# A minibinder at the tryptophan loop of a DUF535 protein

A tryptophan sits in a surface loop of the target, a DUF535 domain-containing protein from Paracoccaceae, with a histidine beside it and several arginines nearby. The structures and binding effects described here are inferred by computation, not observed.

Target sequence: MNHSPPSVAPRVLWRLLAEIFPGGSRTAWKLRLRGFAIGLRHRCRVGRIVNAPAGSEMQRLVRERPEMLGALVWPYLCAGWDARERLRRIAAHYQEIDRLGPPYAFSVHERLTLARVGPPELGAALVLDQPHWFLREGGLVLNLFLGNFRAFCLAFSLIREGDELIAVIGGLQGRNREGVLDIYRDLTKEMHGLRPRDLLIEVFRMLCREMGVTRIEAVADACRHHHHPYFKGKKSDTHQDYDAVWEDRGGTRLGKCFFELPVSPERRDLETVKPKKRPMYRRRFEFLDALEAEISARLPQLRPEAAVDAD

Starting binder, 65 residues: MEVFELEKLNLKEFIKKYYKHKDDYSPRELYIIAIIAYDLSNSEEAQELREKIERLARKKWRKLQ

The binder's helix 4 runs past the target's Trp133, Arg150 and Arg175, while helix 3 meets target Glu67, His132 and Arg136. Every mutation is in the binder, and each mutant is compared with the template, the best design so far.

## Helix 3 and the loop that follows it

The likely effect of E5A + Y31H + R55D is that predicted binding gets neither stronger nor weaker. Binder His31 packs on target His132 as the tyrosine did and adds a hydrogen bond, while Asp55 rests on target Val308 instead of Asp309. The pose shifts, taking binder residue 5 from target Thr27 to the backbone of Tyr230, apparently trading old contacts for comparable ones.

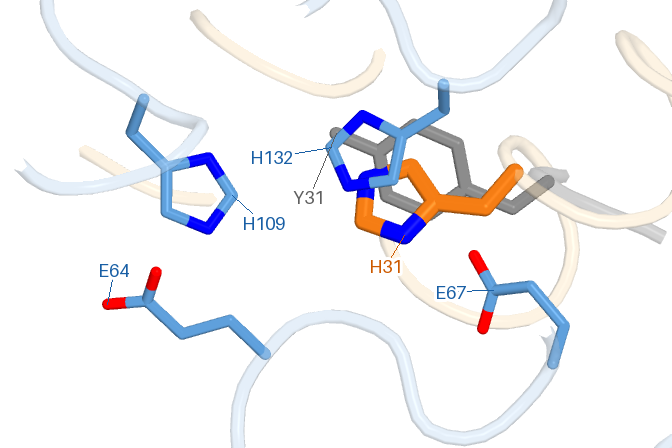
Y31H near target His109 and His132, with the old side chain gray, the new one orange and target residues blue. The close-ups each come from a single predicted structure, whose polar contacts are dashed; the discussion ignores those that don't recur across predictions.

The predicted binding outcome for N42G + E44D is a loss. Glycine gives up the hydrogen bond from binder Asn42 to target Lys235. The shorter Asp44 keeps its salt bridges to target Arg175 and Arg177 but no longer packs against them. Either change could be responsible.

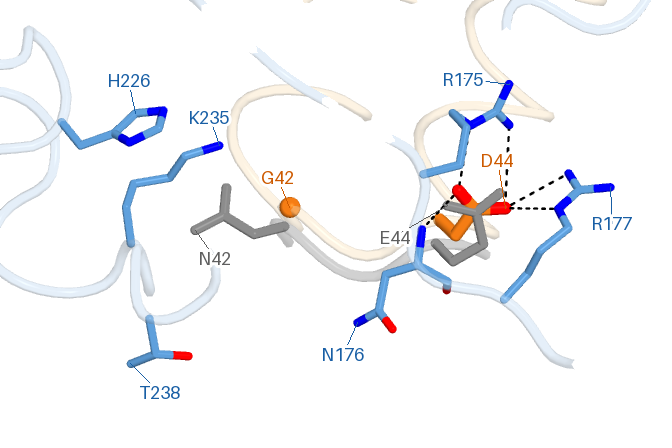
N42G + E44D with target Arg175, Asn176, Arg177 and Lys235.

The modelled grip of the N42G + E44D + Q47M mutant loosens greatly. Binder Met47 adds target Gln173 to the glutamine's contacts with Trp133 and Arg175, and Gly42 bonds to target Ser236, but Asp44 loses its salt bridges. Only Q47M separates this mutant from the previous one, so methionine seems to do harm here, perhaps by unsettling its neighbour.

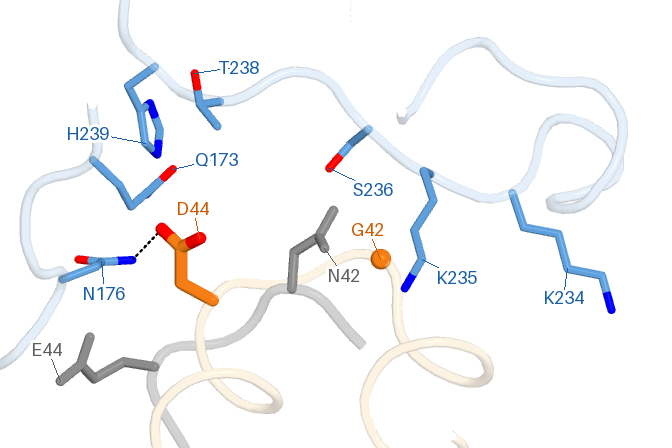
N42G + E44D with target Asn176, Lys235 and Ser236.

## Helix 4 and the target's arginines

L40I + Q47F is predicted to strengthen binding. Binder Phe47 packs on target Trp133, Arg150, Gln173 and Arg175, whereas glutamine reached only Trp133 and Arg175. An aromatic face suits both an indole ring and the flat, charged ends of arginines. Ile40, replacing a leucine with no stable contact, only grazes target Lys234, so phenylalanine is the likelier cause. Both mutations enter the template.

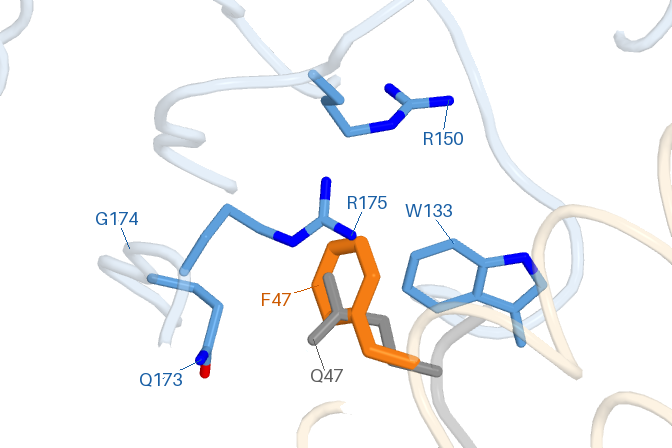
Q47F among target Trp133, Arg150, Gln173 and Arg175.

In terms of predicted binding, Y31H + N42E + E54A leaves the binder on par with the template. Binder His31 loses target His109 but hydrogen-bonds to His132. Glu42 exchanges the asparagine's hydrogen bonds for a salt bridge to target Lys235, and Ala54 surrenders the glutamate's bonds to target His132 and Trp133. Gains and losses may cancel, and the template stands.

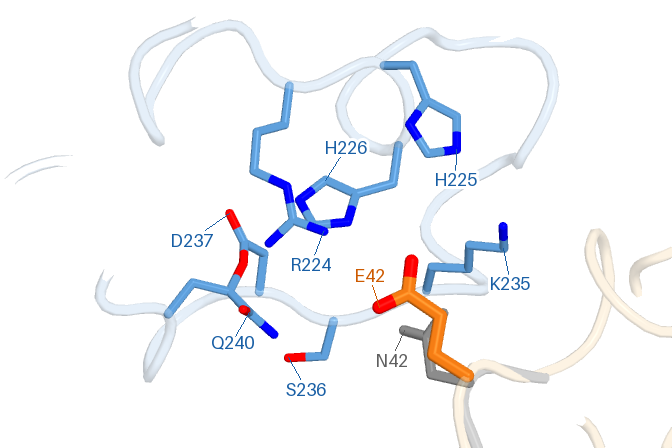
N42E beside target Lys235, Ser236 and Asp237.

The predicted effect of E5D + E51V + W61L is weaker binding. Binder Val51 still packs on target Trp133 but cannot form the glutamate's salt bridges with Arg150 and Arg175. The smaller Asp5 and Leu61 scarcely reach target Thr27 and His109, on which their predecessors packed. Removing an acid from such basic surroundings is one plausible cost.

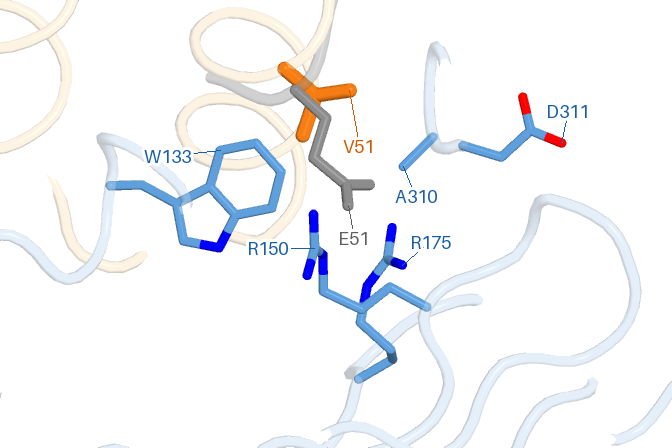
E51V facing target Trp133, Arg150 and Arg175.

The computed binding outcome for Y31F + N42G + E51D, against the template, is a gain. Binder Asp51 keeps the salt bridge to target Arg150, loses that to Arg175 and hydrogen-bonds to Trp133. Phe31 stays packed on target His109 and His132 without the hydroxyl's bond to His109. Gly42 replaces the asparagine's bonding network with a backbone bond to target Asp237, and binder Ala34 settles against Trp133. The credit cannot be divided, especially as N42G also appeared in mutants predicted to be weaker. All three mutations are carried forward.

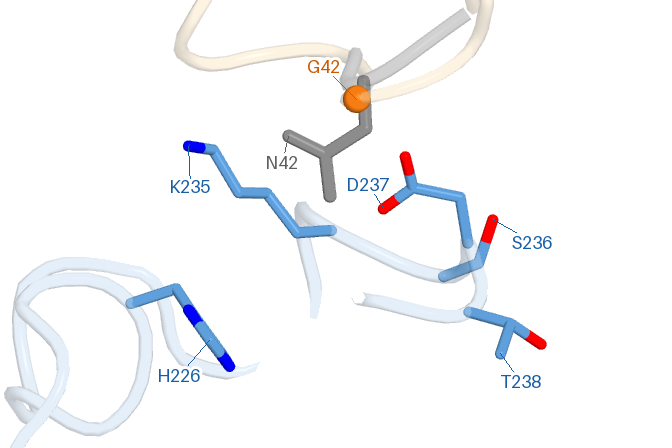
N42G beside target Lys235, Asp237 and Thr238.

## Around the target's Trp133

The grip of the F47Q + R50A + K63E mutant is expected to loosen. Binder Gln47 retains target Trp133 and Arg175 but lets go of Arg150 and Gln173. Ala50 still touches Trp133 but lacks the arginine's hydrogen bond to Gln173. Binder residue 63 has no lasting contact in either form, which points to the other two mutations.

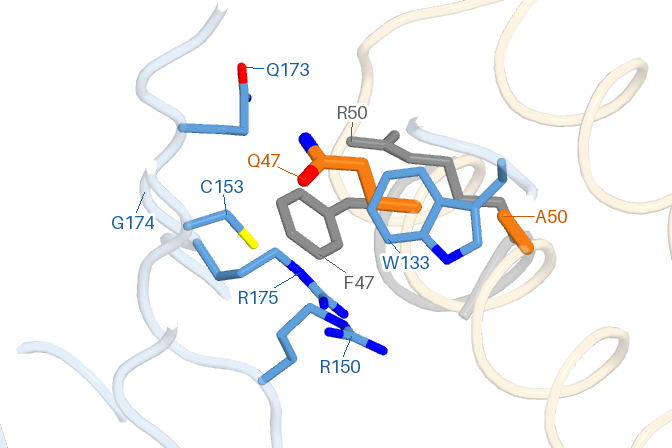
F47Q + R50A with target Trp133, Arg150, Gln173 and Arg175.

N10D + F47Q greatly weakens predicted binding. Binder Gln47 now packs only on target Trp133, and binder Arg50, though unchanged, loses its bond to target Gln173. The ring may help organize its neighbours. Binder residue 10 stays clear of the target, so the contacts do not reveal whether its new charge adds to the loss.

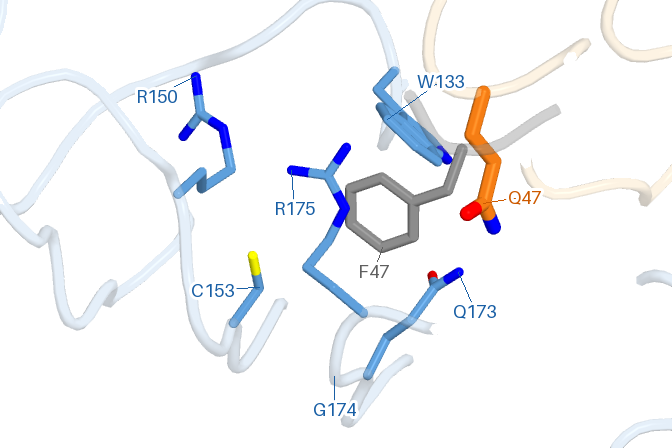
F47Q with target Trp133, Arg150, Gln173 and Arg175.

I32V + F47Q + R50A is expected to make the binder inferior to the template. The smaller Val32, in helix 3, keeps target Glu67 but loses Pro22. Binder Gln47 and Ala50 again give up target Arg150 and Gln173. The repeated losses with F47Q support a role for the ring, although it is never changed alone.

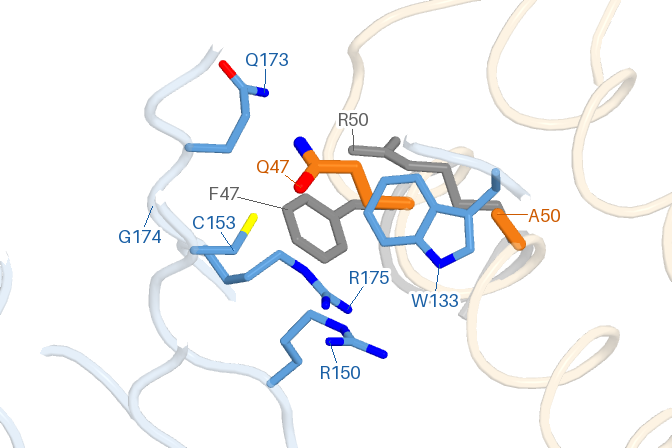
F47Q + R50A near target Trp133, Arg150 and Gln173.

The modelled effect of Y38Q + R50I is that binding gets weaker. In the template, binder Tyr38 packs on target Trp133, Glu137 and His225 and hydrogen-bonds to Glu137 and Gln173. Glutamine keeps Trp133 but bonds to target His132 and Lys235 instead. Binder Ile50 also keeps Trp133 and cannot bond to Gln173. Contact with the tryptophan seems insufficient without the polar links around it.

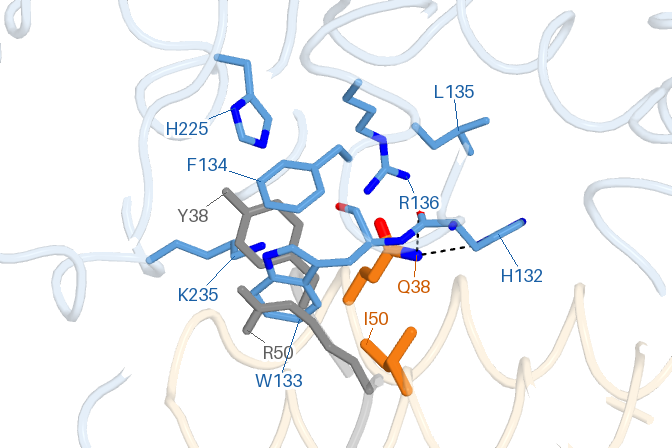
Y38Q + R50I with target His132, Trp133, His225 and Lys235.

The predicted outcome for F47K + R58M is a large loss of binding. Binder Lys47 abandons the ring's packing and brings a positive charge close to target Arg175, which probably repels it. Met58 packs on target His109 but cannot reproduce the arginine's hydrogen bonds to that residue and to the backbone of Val108 and Gln130. Both changes may contribute.

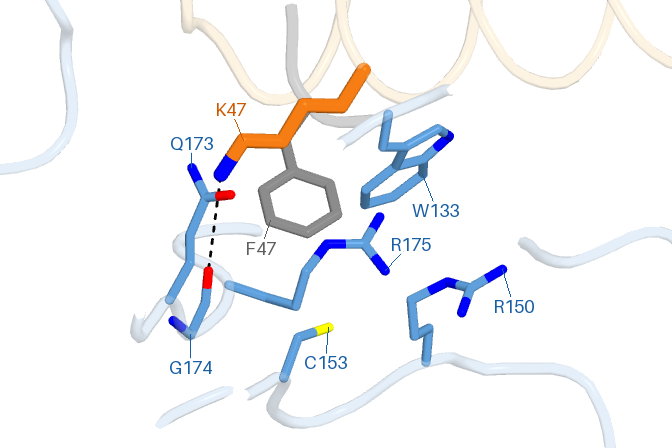
F47K among target Trp133, Arg150 and Arg175.

## The rim and the target's histidines

The modelled grip of the D39T + E54D + K59H mutant neither tightens nor loosens. Binder Thr39 turns a salt bridge with target Arg136 into a hydrogen bond and adds packing on Tyr230. Asp54 preserves the bond to the backbone of target His132, while His59 merely brushes target Val308, where lysine packed. The main partners survive, which may explain the tolerance. The template is retained.

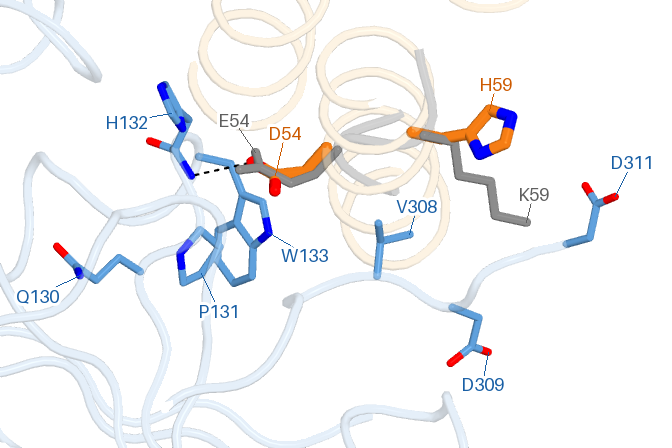
E54D + K59H with target Pro131, His132, Trp133 and Val308.

F31Y + R50Y is computed to weaken binding. Binder Tyr31 keeps target His132 but loses His109. Tyr50 packs on target His132 and Trp133 and bonds to His132 in place of Gln173, while binder Tyr38 loses its bond to target Glu137. The added ring may disturb an existing network more than it extends it.

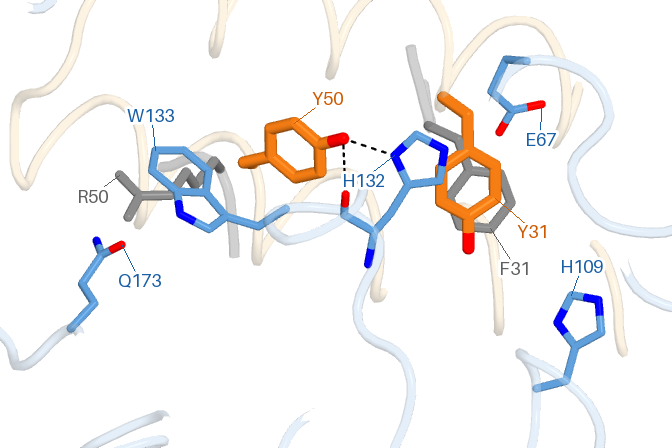
F31Y + R50Y with target His109, His132, Trp133 and Gln173.

With E2Q + E48I, the binder is expected to be on par with the template, which stays in place. Binder Gln2 bonds to the backbone of target Gly24 just as glutamate did. Ile48 forfeits a salt bridge to target Arg177 and makes only glancing contact with Arg175. Neither acid appears essential.

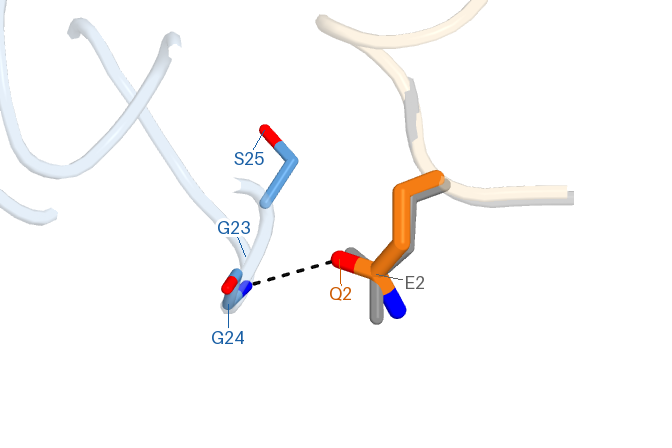
E2Q beside target Gly23, Gly24 and Ser25.

The predicted effect of F31Y + R50E is weaker binding. Binder Tyr31 again loses target His109. Glu50 stays on target Trp133 but bonds to His132 instead of Gln173, and binder Tyr38 again parts with its bond to target Glu137. Every replacement of Arg50 loses the Gln173 bond and accompanies a predicted loss, though always alongside other mutations.

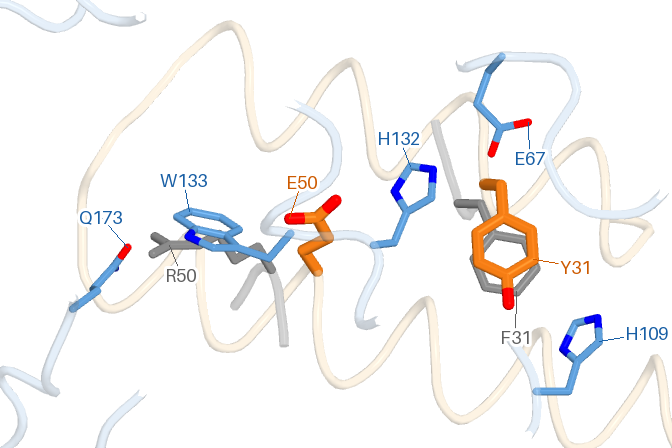
F31Y + R50E near target His109, His132, Trp133 and Gln173.

## What the site asks of a binder

The best design carries Y31F + L40I + N42G + Q47F + E51D. It is predicted to bind far better than the starting binder, with a confidently modelled interface.

Final binder: MEVFELEKLNLKEFIKKYYKHKDDYSPRELFIIAIIAYDISGSEEAFELRDKIERLARKKWRKLQ

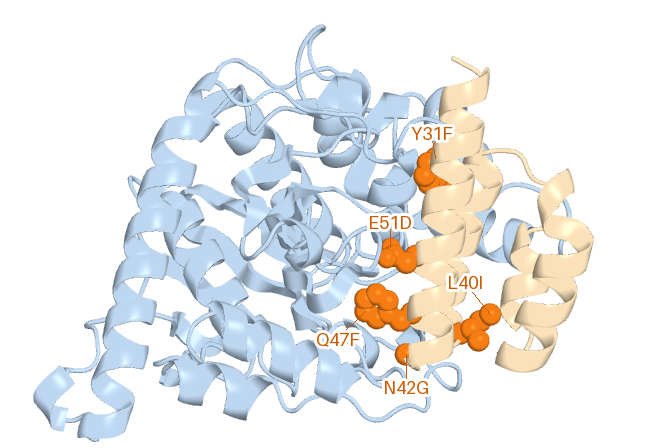
The final complex, with the target pale blue, the binder pale orange and side chains that differ from the start as orange spheres.

The predictions favor surrounding target Trp133 with side chains that also engage its neighbours. On the binder, that means phenylalanine at 47 against target Arg150, Gln173 and Arg175, arginine at 50 and tyrosine at 38 bonding to Gln173, and a short acid at 51 paired with Arg150. The favored design also places Glu44 by target Arg175, Phe31 on the target's histidines, Arg58 against backbone carbonyls and glycine in the loop at 42. Binder positions 2, 39, 48, 54 and 59 appear more forgiving.

Since the mutations come in groups, these preferences remain inferences. The predictions argue against glutamine, methionine or lysine at binder position 47, against a hydrophobic residue in place of the acid at 51, and against replacing Arg50 or Tyr38 with side chains that keep the tryptophan but lose target Gln173.